# Minibinder substitutions against bacterial glycine cleavage system H protein

Target, bacterial glycine cleavage system H protein: MSQANGQRGLPINHGSRRGRLRSPALNNPADLRYTSSHEWLRLEADGTATVGITFHAQDALGELVYVELPEVGRKLAQGESCVVVESTKAASDVYAPVAGEVLAVNPALAEAPQTVNESPYADGWLFRMRPSDPSQIDALLDAGAYAAGPGAG

Starting minibinder: SKEELRALKRLQKEIVKLARVPRARMIELEAMIDEVEEAIERGPTKELEEELEYLDEELEEVDAELEVLYKALKEVQAEMRKAK

Structure prediction before any mutation:
């Protein structure tokens, strides 16, 4: 029997690895923190955070047609609704993963809301913020916990 | 231009607002259709079949309205990308 597992022989040291996940249901970057309501948070080197929705969330919503982003300077409580995403099927709230202040919003989403669907973890980010209580970030789910719980279904 | 982009953003918001009512109606109709279909499974009657036909016709009208609005929205968004 020749080598049956071709995936074992493939080069894996390249930048497209995230698109080659063995389990599509686990497409959740390991460097992010997650909420039970399907938000992700990336802590940046300068202490700010970037927030978006997961692949699971955008897949369930379908193609977004409009995103209502918060005003810069808005102060958010943890769990406060701060974004509304609208698809052809629904409007849904997006909740602040941690308390803090909105610093910036993604300017591309006004003319290209489908960017959230196409690139949920990169170009499809929603807003940036300054967390007011960084310990809240440590309490968020890691990728494994998200995939095993909220992100499973 | 900046003025053209601002006008397109206003138009986008207006179209989104217009779409919310028929989208809510679509969701309501889909739920009503589900209920009638379940009732038909338990015991079809002429009245239930007529109600399903009425609901299906109304859903087709709402879907057509949404199609027009979402097509217009996509066109506005494309114009916004050109105006940048």
């Amino acid at each position: 029997m020749s080598q049956a597992n071709g995936q074992r022989g493939l080069p894996i040291n390249h930048g497209s690895r995230r698109g080659r996940l063995r389990s599509p249901a686990l497409n959740n970057p390991a460097d992010l923190r997650y909420t039970s309501s399907h938000e992700w948070l990336r802590l940046e080197a300068d202490g700010t955070a970037t927030v978006g929705i997961t692949f699971h969330a955008q897949d369930a919503l379908g193609e977004l047609v409009y995103v209502e982003l918060p005003e810069v300077g808005r102060k958010l409580a943890q769990g406060e609704s701060c974004v509304v995403v609208e698809s052809t099927k629904a409007a849904s709230d997006v909740y602040a993963p941690v308390a803090g202040e909105v610093l910036a919003v993604n300017p591309a989403l006004a003319e290209a809301p489908q960017t959230v669907n196409e690139s949920p973890y990169a170009d499809g980010w929603l807003f940036r913020m300054r967390p007011s209580d960084p310990s809240q970030i440590d309490a968020l789910l890691d990728a494994g916990a998200y995939a095993a719980g909220p992100g499973a279904g | 231009s900046k003025e053209e982009l601002r006008a397109l953003k206003r138009l986008q918001k207006e179209i989104v607002k217009l779409a919310r009512v028929p989208r809510a109606r679509m969701i309501e109709l889909e739920a009503m259709i589900d209920e009638v279909e379940e009732a038909i499974e338990r015991g079809p009657t002429k009245e239930l079949e007529e109600e399903l036909e009425y609901l299906d016709e109304e859903l087709e009208e709402v879907d057509a309205e949404l199609e027009v609005l979402y097509k217009a929205l996509k066109e506005v968004q494309a114009e916004m990308r050109k105006a940048k």

All structures and effects on binding described here are predictions from evaluating modelled interfaces, not measurements.

## Contacts with target E86 and E111

The first mutant changes R to M at position 20, in binder helix 1, and scores below the starting design, which remains the reference. R20 forms a salt bridge with target E86, whereas the uncharged methionine finds no lasting partner. The binder shifts and its Y70 gains a hydrogen bond to E86, but this apparently does not make up for the lost charge pair.

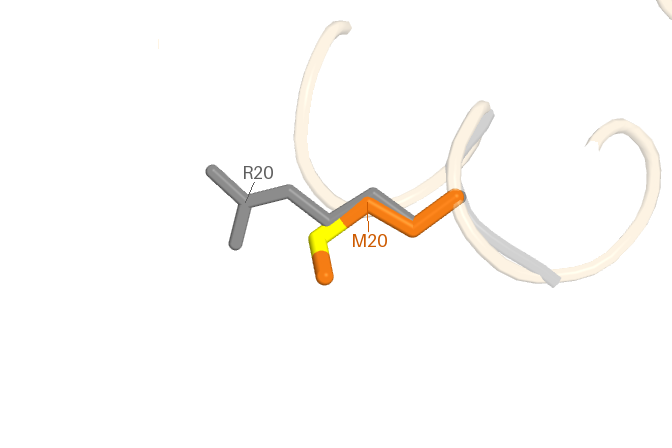
R to M at position 20, with the old binder laid onto the new pose and no target residue near enough to draw; close-ups show old side chains in gray, new ones in orange and target residues in blue. Each close-up shows one of several predicted models, with close polar atoms joined by dashes; a bond that most other predictions lack is treated as absent in the text.

With M to F at position 80, in helix 2, predicted binding is essentially unchanged. The methionine lies against target A110 and E111, while the stiffer ring keeps only A110. The binder also repositions, pairing its K13 with target E68 and bringing its V16 against target E86. These gains may offset the loss, and the reference keeps M80.

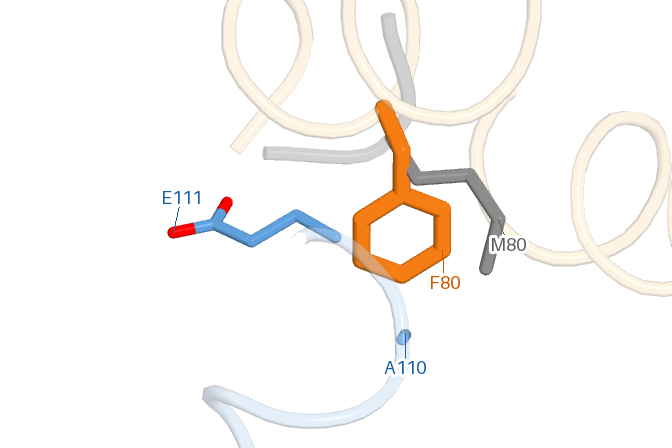
M to F at position 80 with target A110 and E111, the old binder laid onto the new pose.

Substituting R to M at position 81 scores level with the reference and is not kept. The arginine rests against target E111 and donates a hydrogen bond to its backbone. Methionine preserves only the packing, while binder K84 picks up a hydrogen bond to the backbone of target P107. The bond from R81 therefore seems dispensable, or at least replaceable.

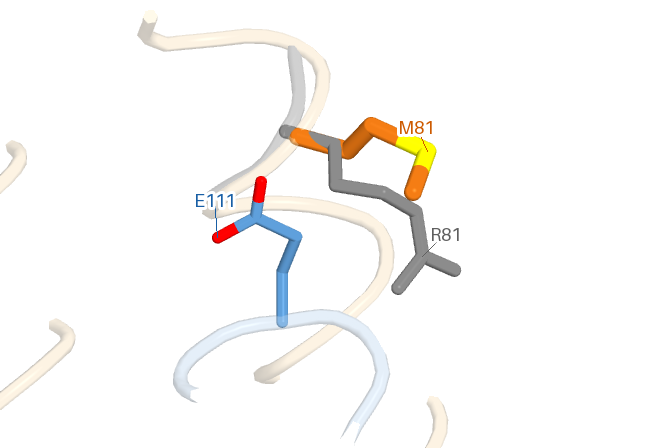
R to M at position 81 with target E111, the old binder laid onto the new pose.

Back in helix 1, the mutant with R to Y at position 23 is predicted to bind far worse. In the reference, R23 forms a salt bridge with target E86, hydrogen bonds to the backbone of S87 and lies against A90. The mutant cannot be placed on the target with confidence, so its contacts are unknown. A neutral, rigid ring is probably a poor substitute for a long cation that reaches both an acid and the backbone. R23 stays.

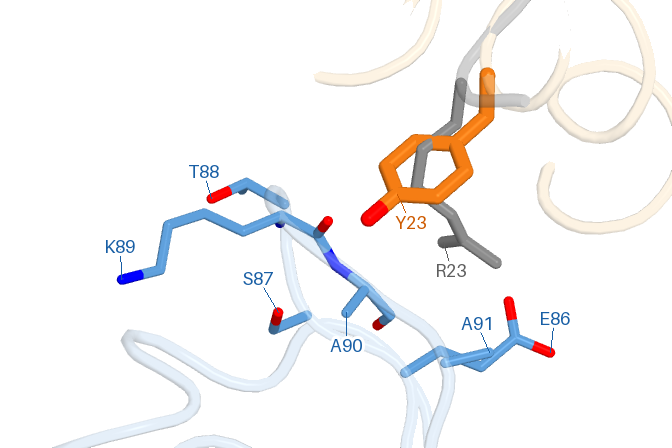
R to Y at position 23, the mutant laid onto the earlier pose beside target residues E86 to A91.

Changing K to E at position 84, the binder's last residue, leaves predicted binding about the same. A salt bridge and packing with target E111 give way to a close approach of like charges, and elsewhere binder M26 meets target K89. A chain end may be mobile enough to tolerate the repulsion. The reference retains K84.

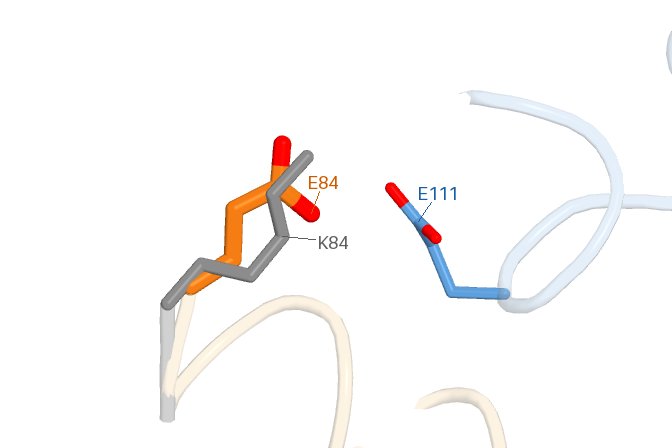
K to E at position 84 with target E111, the old binder laid onto the new pose.

## The target's T88–K89 loop and the binder's periphery

The mutant carrying I to W at position 27, in helix 1, scores on a par with the reference. Isoleucine only grazes target K89, while tryptophan lies against it and hydrogen bonds to its backbone. The added contact brings no evident benefit, and the substitution is dropped.

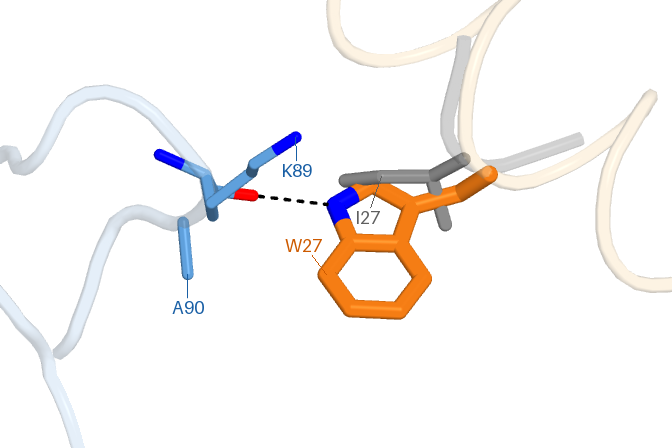
I to W at position 27 with target K89 and A90.

With L to Y at position 66, in helix 2, predicted binding is improved. The leucine has no consistent contact, and the longer tyrosine just reaches target S87 and T88. Binder Y70, one helical turn away, also gains packing and a hydrogen bond with target E63. Since the new ring's own contact is light, part of its benefit may come from settling this neighbor. This mutant becomes the reference.

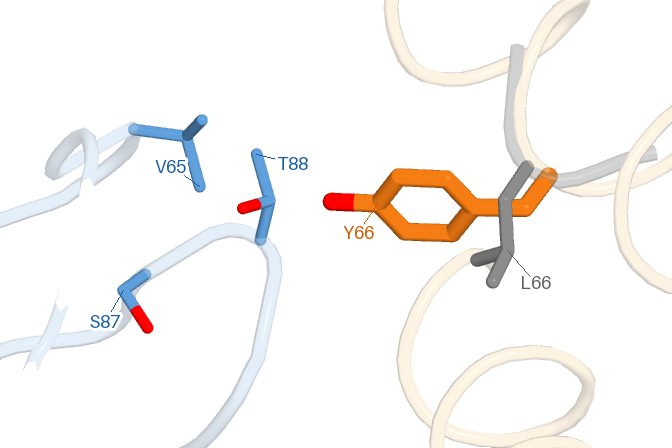
L to Y at position 66 with target V65, S87 and T88, the old binder laid onto the new pose.

Substituting M to R at position 26, in helix 1, scores above that reference. Neither side chain holds a persistent contact with the target, so the contacts do not explain the gain. Longer-range attraction to the target's acidic residues is one possibility. R26 is carried forward with binder Y66.

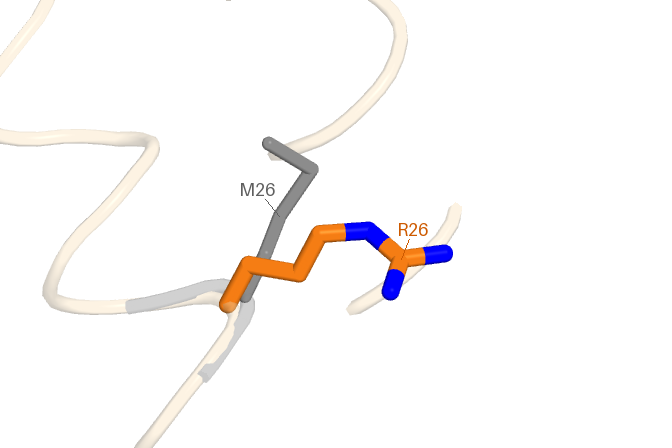
M to R at position 26, with no target residue near enough to draw.

Predicted binding is unchanged by A to E at position 64, in helix 2. Neither the alanine nor the glutamate engages the target, which fits the indifference to added size and charge. The reference keeps A64.

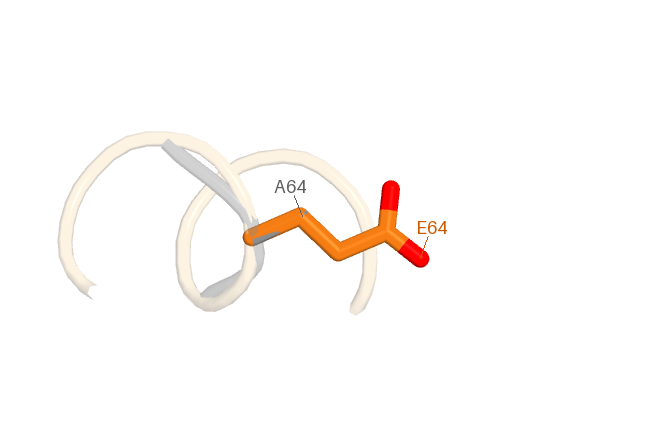
A to E at position 64, the old binder laid onto the new pose, with no target residue near enough to draw.

The mutant with Y to L at position 66, which restores the original residue while keeping R26, scores far below the reference. The tyrosine rests against target T88 in the reference, and leucine makes no comparable contact. Binder K13 also loses its packing with the target's own Y66, binder R23 comes off target T88, and binder Y70 loses its hydrogen bond to target E63. The ring at position 66 thus appears to support contacts on both helices, and it stays.

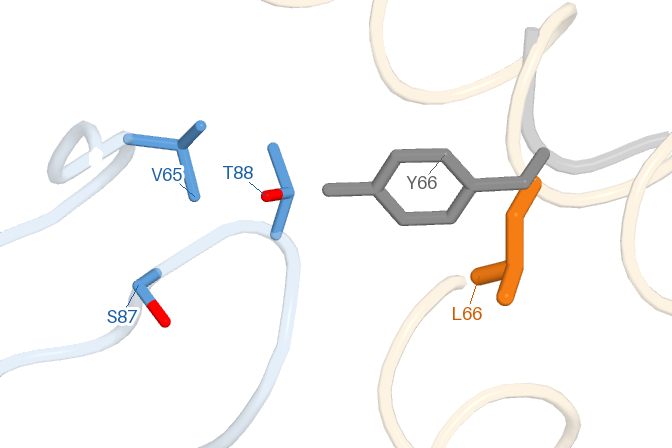
Y to L at position 66 with target V65, S87 and T88.

Changing E to A at position 37, in helix 1, scores about the same as the reference. Neither residue makes a regular contact with the target. Binder R26 gains a hydrogen bond to the backbone of target T88, but with no clear effect on the prediction, and E37 is retained.

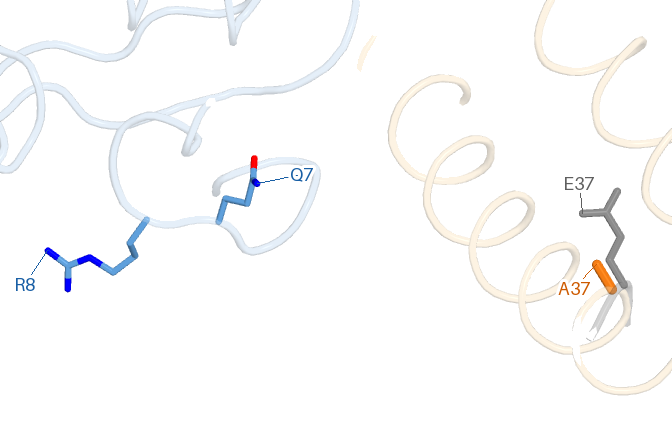
E to A at position 37 with target Q7 and R8.

## Helix 2 against target E63 and V65

The mutant with Y to F at position 70 is predicted to bind worse. Phenylalanine still lies against target V65 and T88, but it lacks the hydroxyl and loses both the hydrogen bond and the packing with E63. This suggests that the site rewards a polar tip as well as an aromatic ring. Y70 remains in the reference.

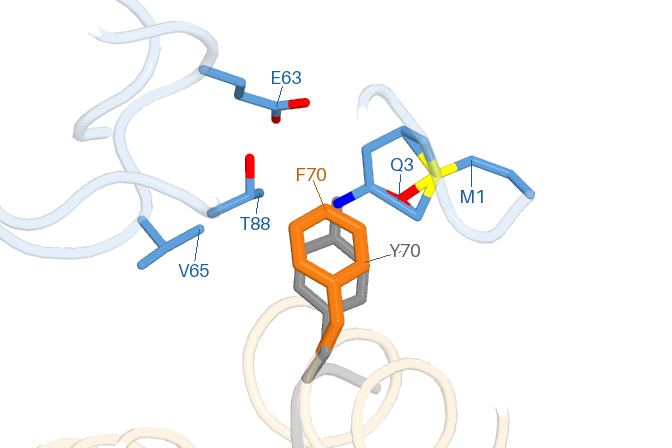
Y to F at position 70, with target residues including E63, V65 and T88.

With Q to N at position 77, predicted binding is sharply reduced. Glutamine hydrogen bonds to the backbone of target V65 and fits against E111 and P113. Asparagine, the same amide on a chain one methylene shorter, keeps only E111. The binder moves, separating its K13 from target Y66 and its R23 and Y66 from target T88. Reach seems critical, with the longer amide probably holding the binder in register, and Q77 is kept.

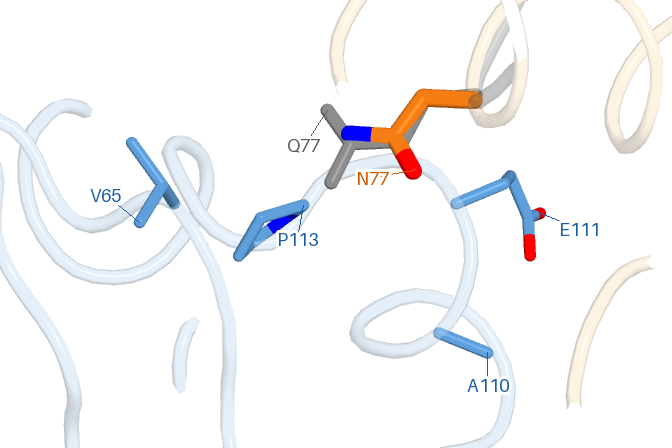
Q to N at position 77 with target V65, A110, E111 and P113.

## Target K89 and the N-terminal region

Substituting I to N at position 27 scores above the reference. In place of isoleucine's glancing contact with target K89, asparagine hydrogen bonds to its backbone, and binder R26 gains a hydrogen bond to the backbone of target T88. Each of these bonds has appeared before without a gain, the first with W27 and the second with A37. The benefit may come from having them together, or from a small polar residue suiting this loop, though W27 is compared in an earlier background. This mutant becomes the reference.

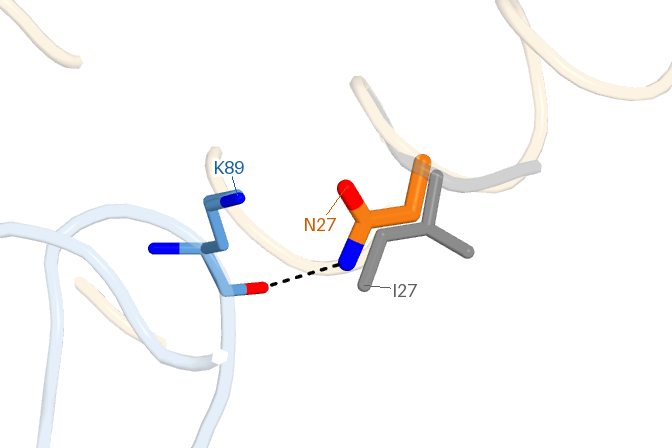
I to N at position 27 with target K89, the old binder laid onto the new pose.

The mutant with D to Q at position 56, in helix 2, scores much like the reference and is set aside. The position is near the target's N-terminal region, but neither side chain forms a stable contact, so removing the charge seems to matter little.

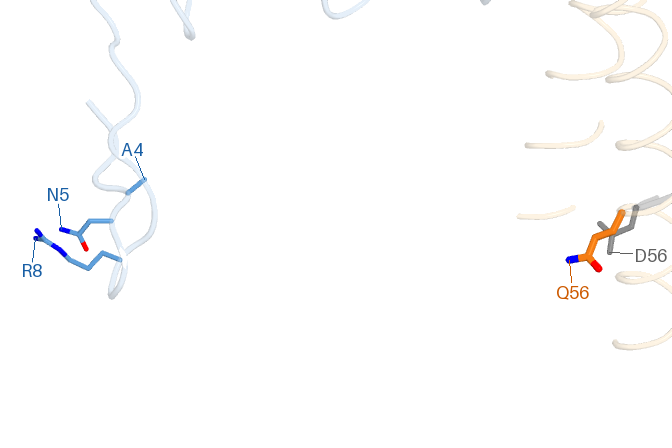
D to Q at position 56 with target A4, N5 and R8.

One turn along, E to L at position 60 also leaves predicted binding unchanged. Like the glutamate, the leucine stays out of sustained contact with the target, apparently finding no hydrophobic surface to use. E60 is retained.

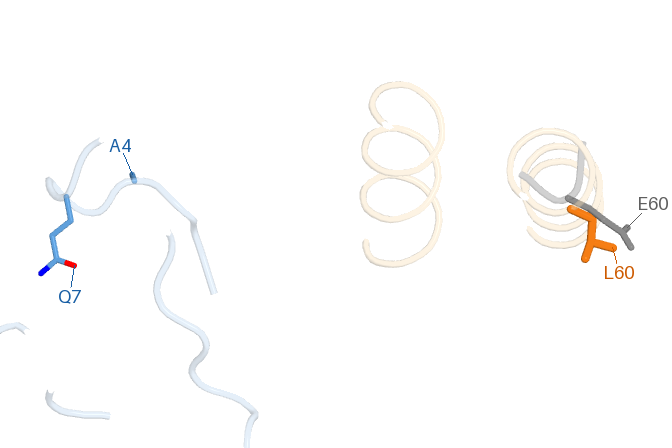
E to L at position 60 with target A4 and Q7.

## What the target wants from a binder

The best design combines L to Y at position 66, M to R at position 26 and I to N at position 27. Its interface is modelled with confidence, and it is predicted to bind far better than the starting design.

Final minibinder: SKEELRALKRLQKEIVKLARVPRARRNELEAMIDEVEEAIERGPTKELEEELEYLDEELEEVDAEYEVLYKALKEVQAEMRKAK

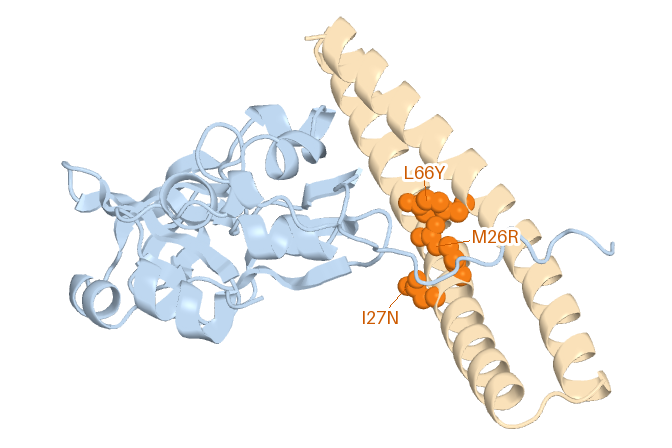
The final complex, with the target in pale blue, the binder in pale orange and side chains that differ from the start as orange spheres.

On binder helix 1, the predictions favor long, positive side chains at positions 20 and 23, facing target E86, with R23 also bonding to the backbone of S87. They favor arginine at 26 and a small amide at 27, which in the final model hydrogen bond to the backbone of target T88 and K89. Binder Q12, K13 and V16 cover target Y66, although no mutant tests them.

On helix 2, the predictions favor glutamine at 77 to reach the backbone of target V65, and tyrosine at 70 to cover V65 and T88 while bonding to E63. Binder L73 and K74, also untested, meet V65 and E63 respectively. Tyrosine is preferred to leucine at binder position 66, perhaps as indirect support, since it is not among the final model's regular contacts.

Binder positions 80, 81 and 84, near target E111, tolerate the substitutions tried, as do the non-contacting positions 37, 56, 60 and 64. The changes to avoid, according to the predictions, are shortening Q77, replacing the arginines that face E86 with neutral residues, returning position 66 to leucine and removing the hydroxyl of Y70.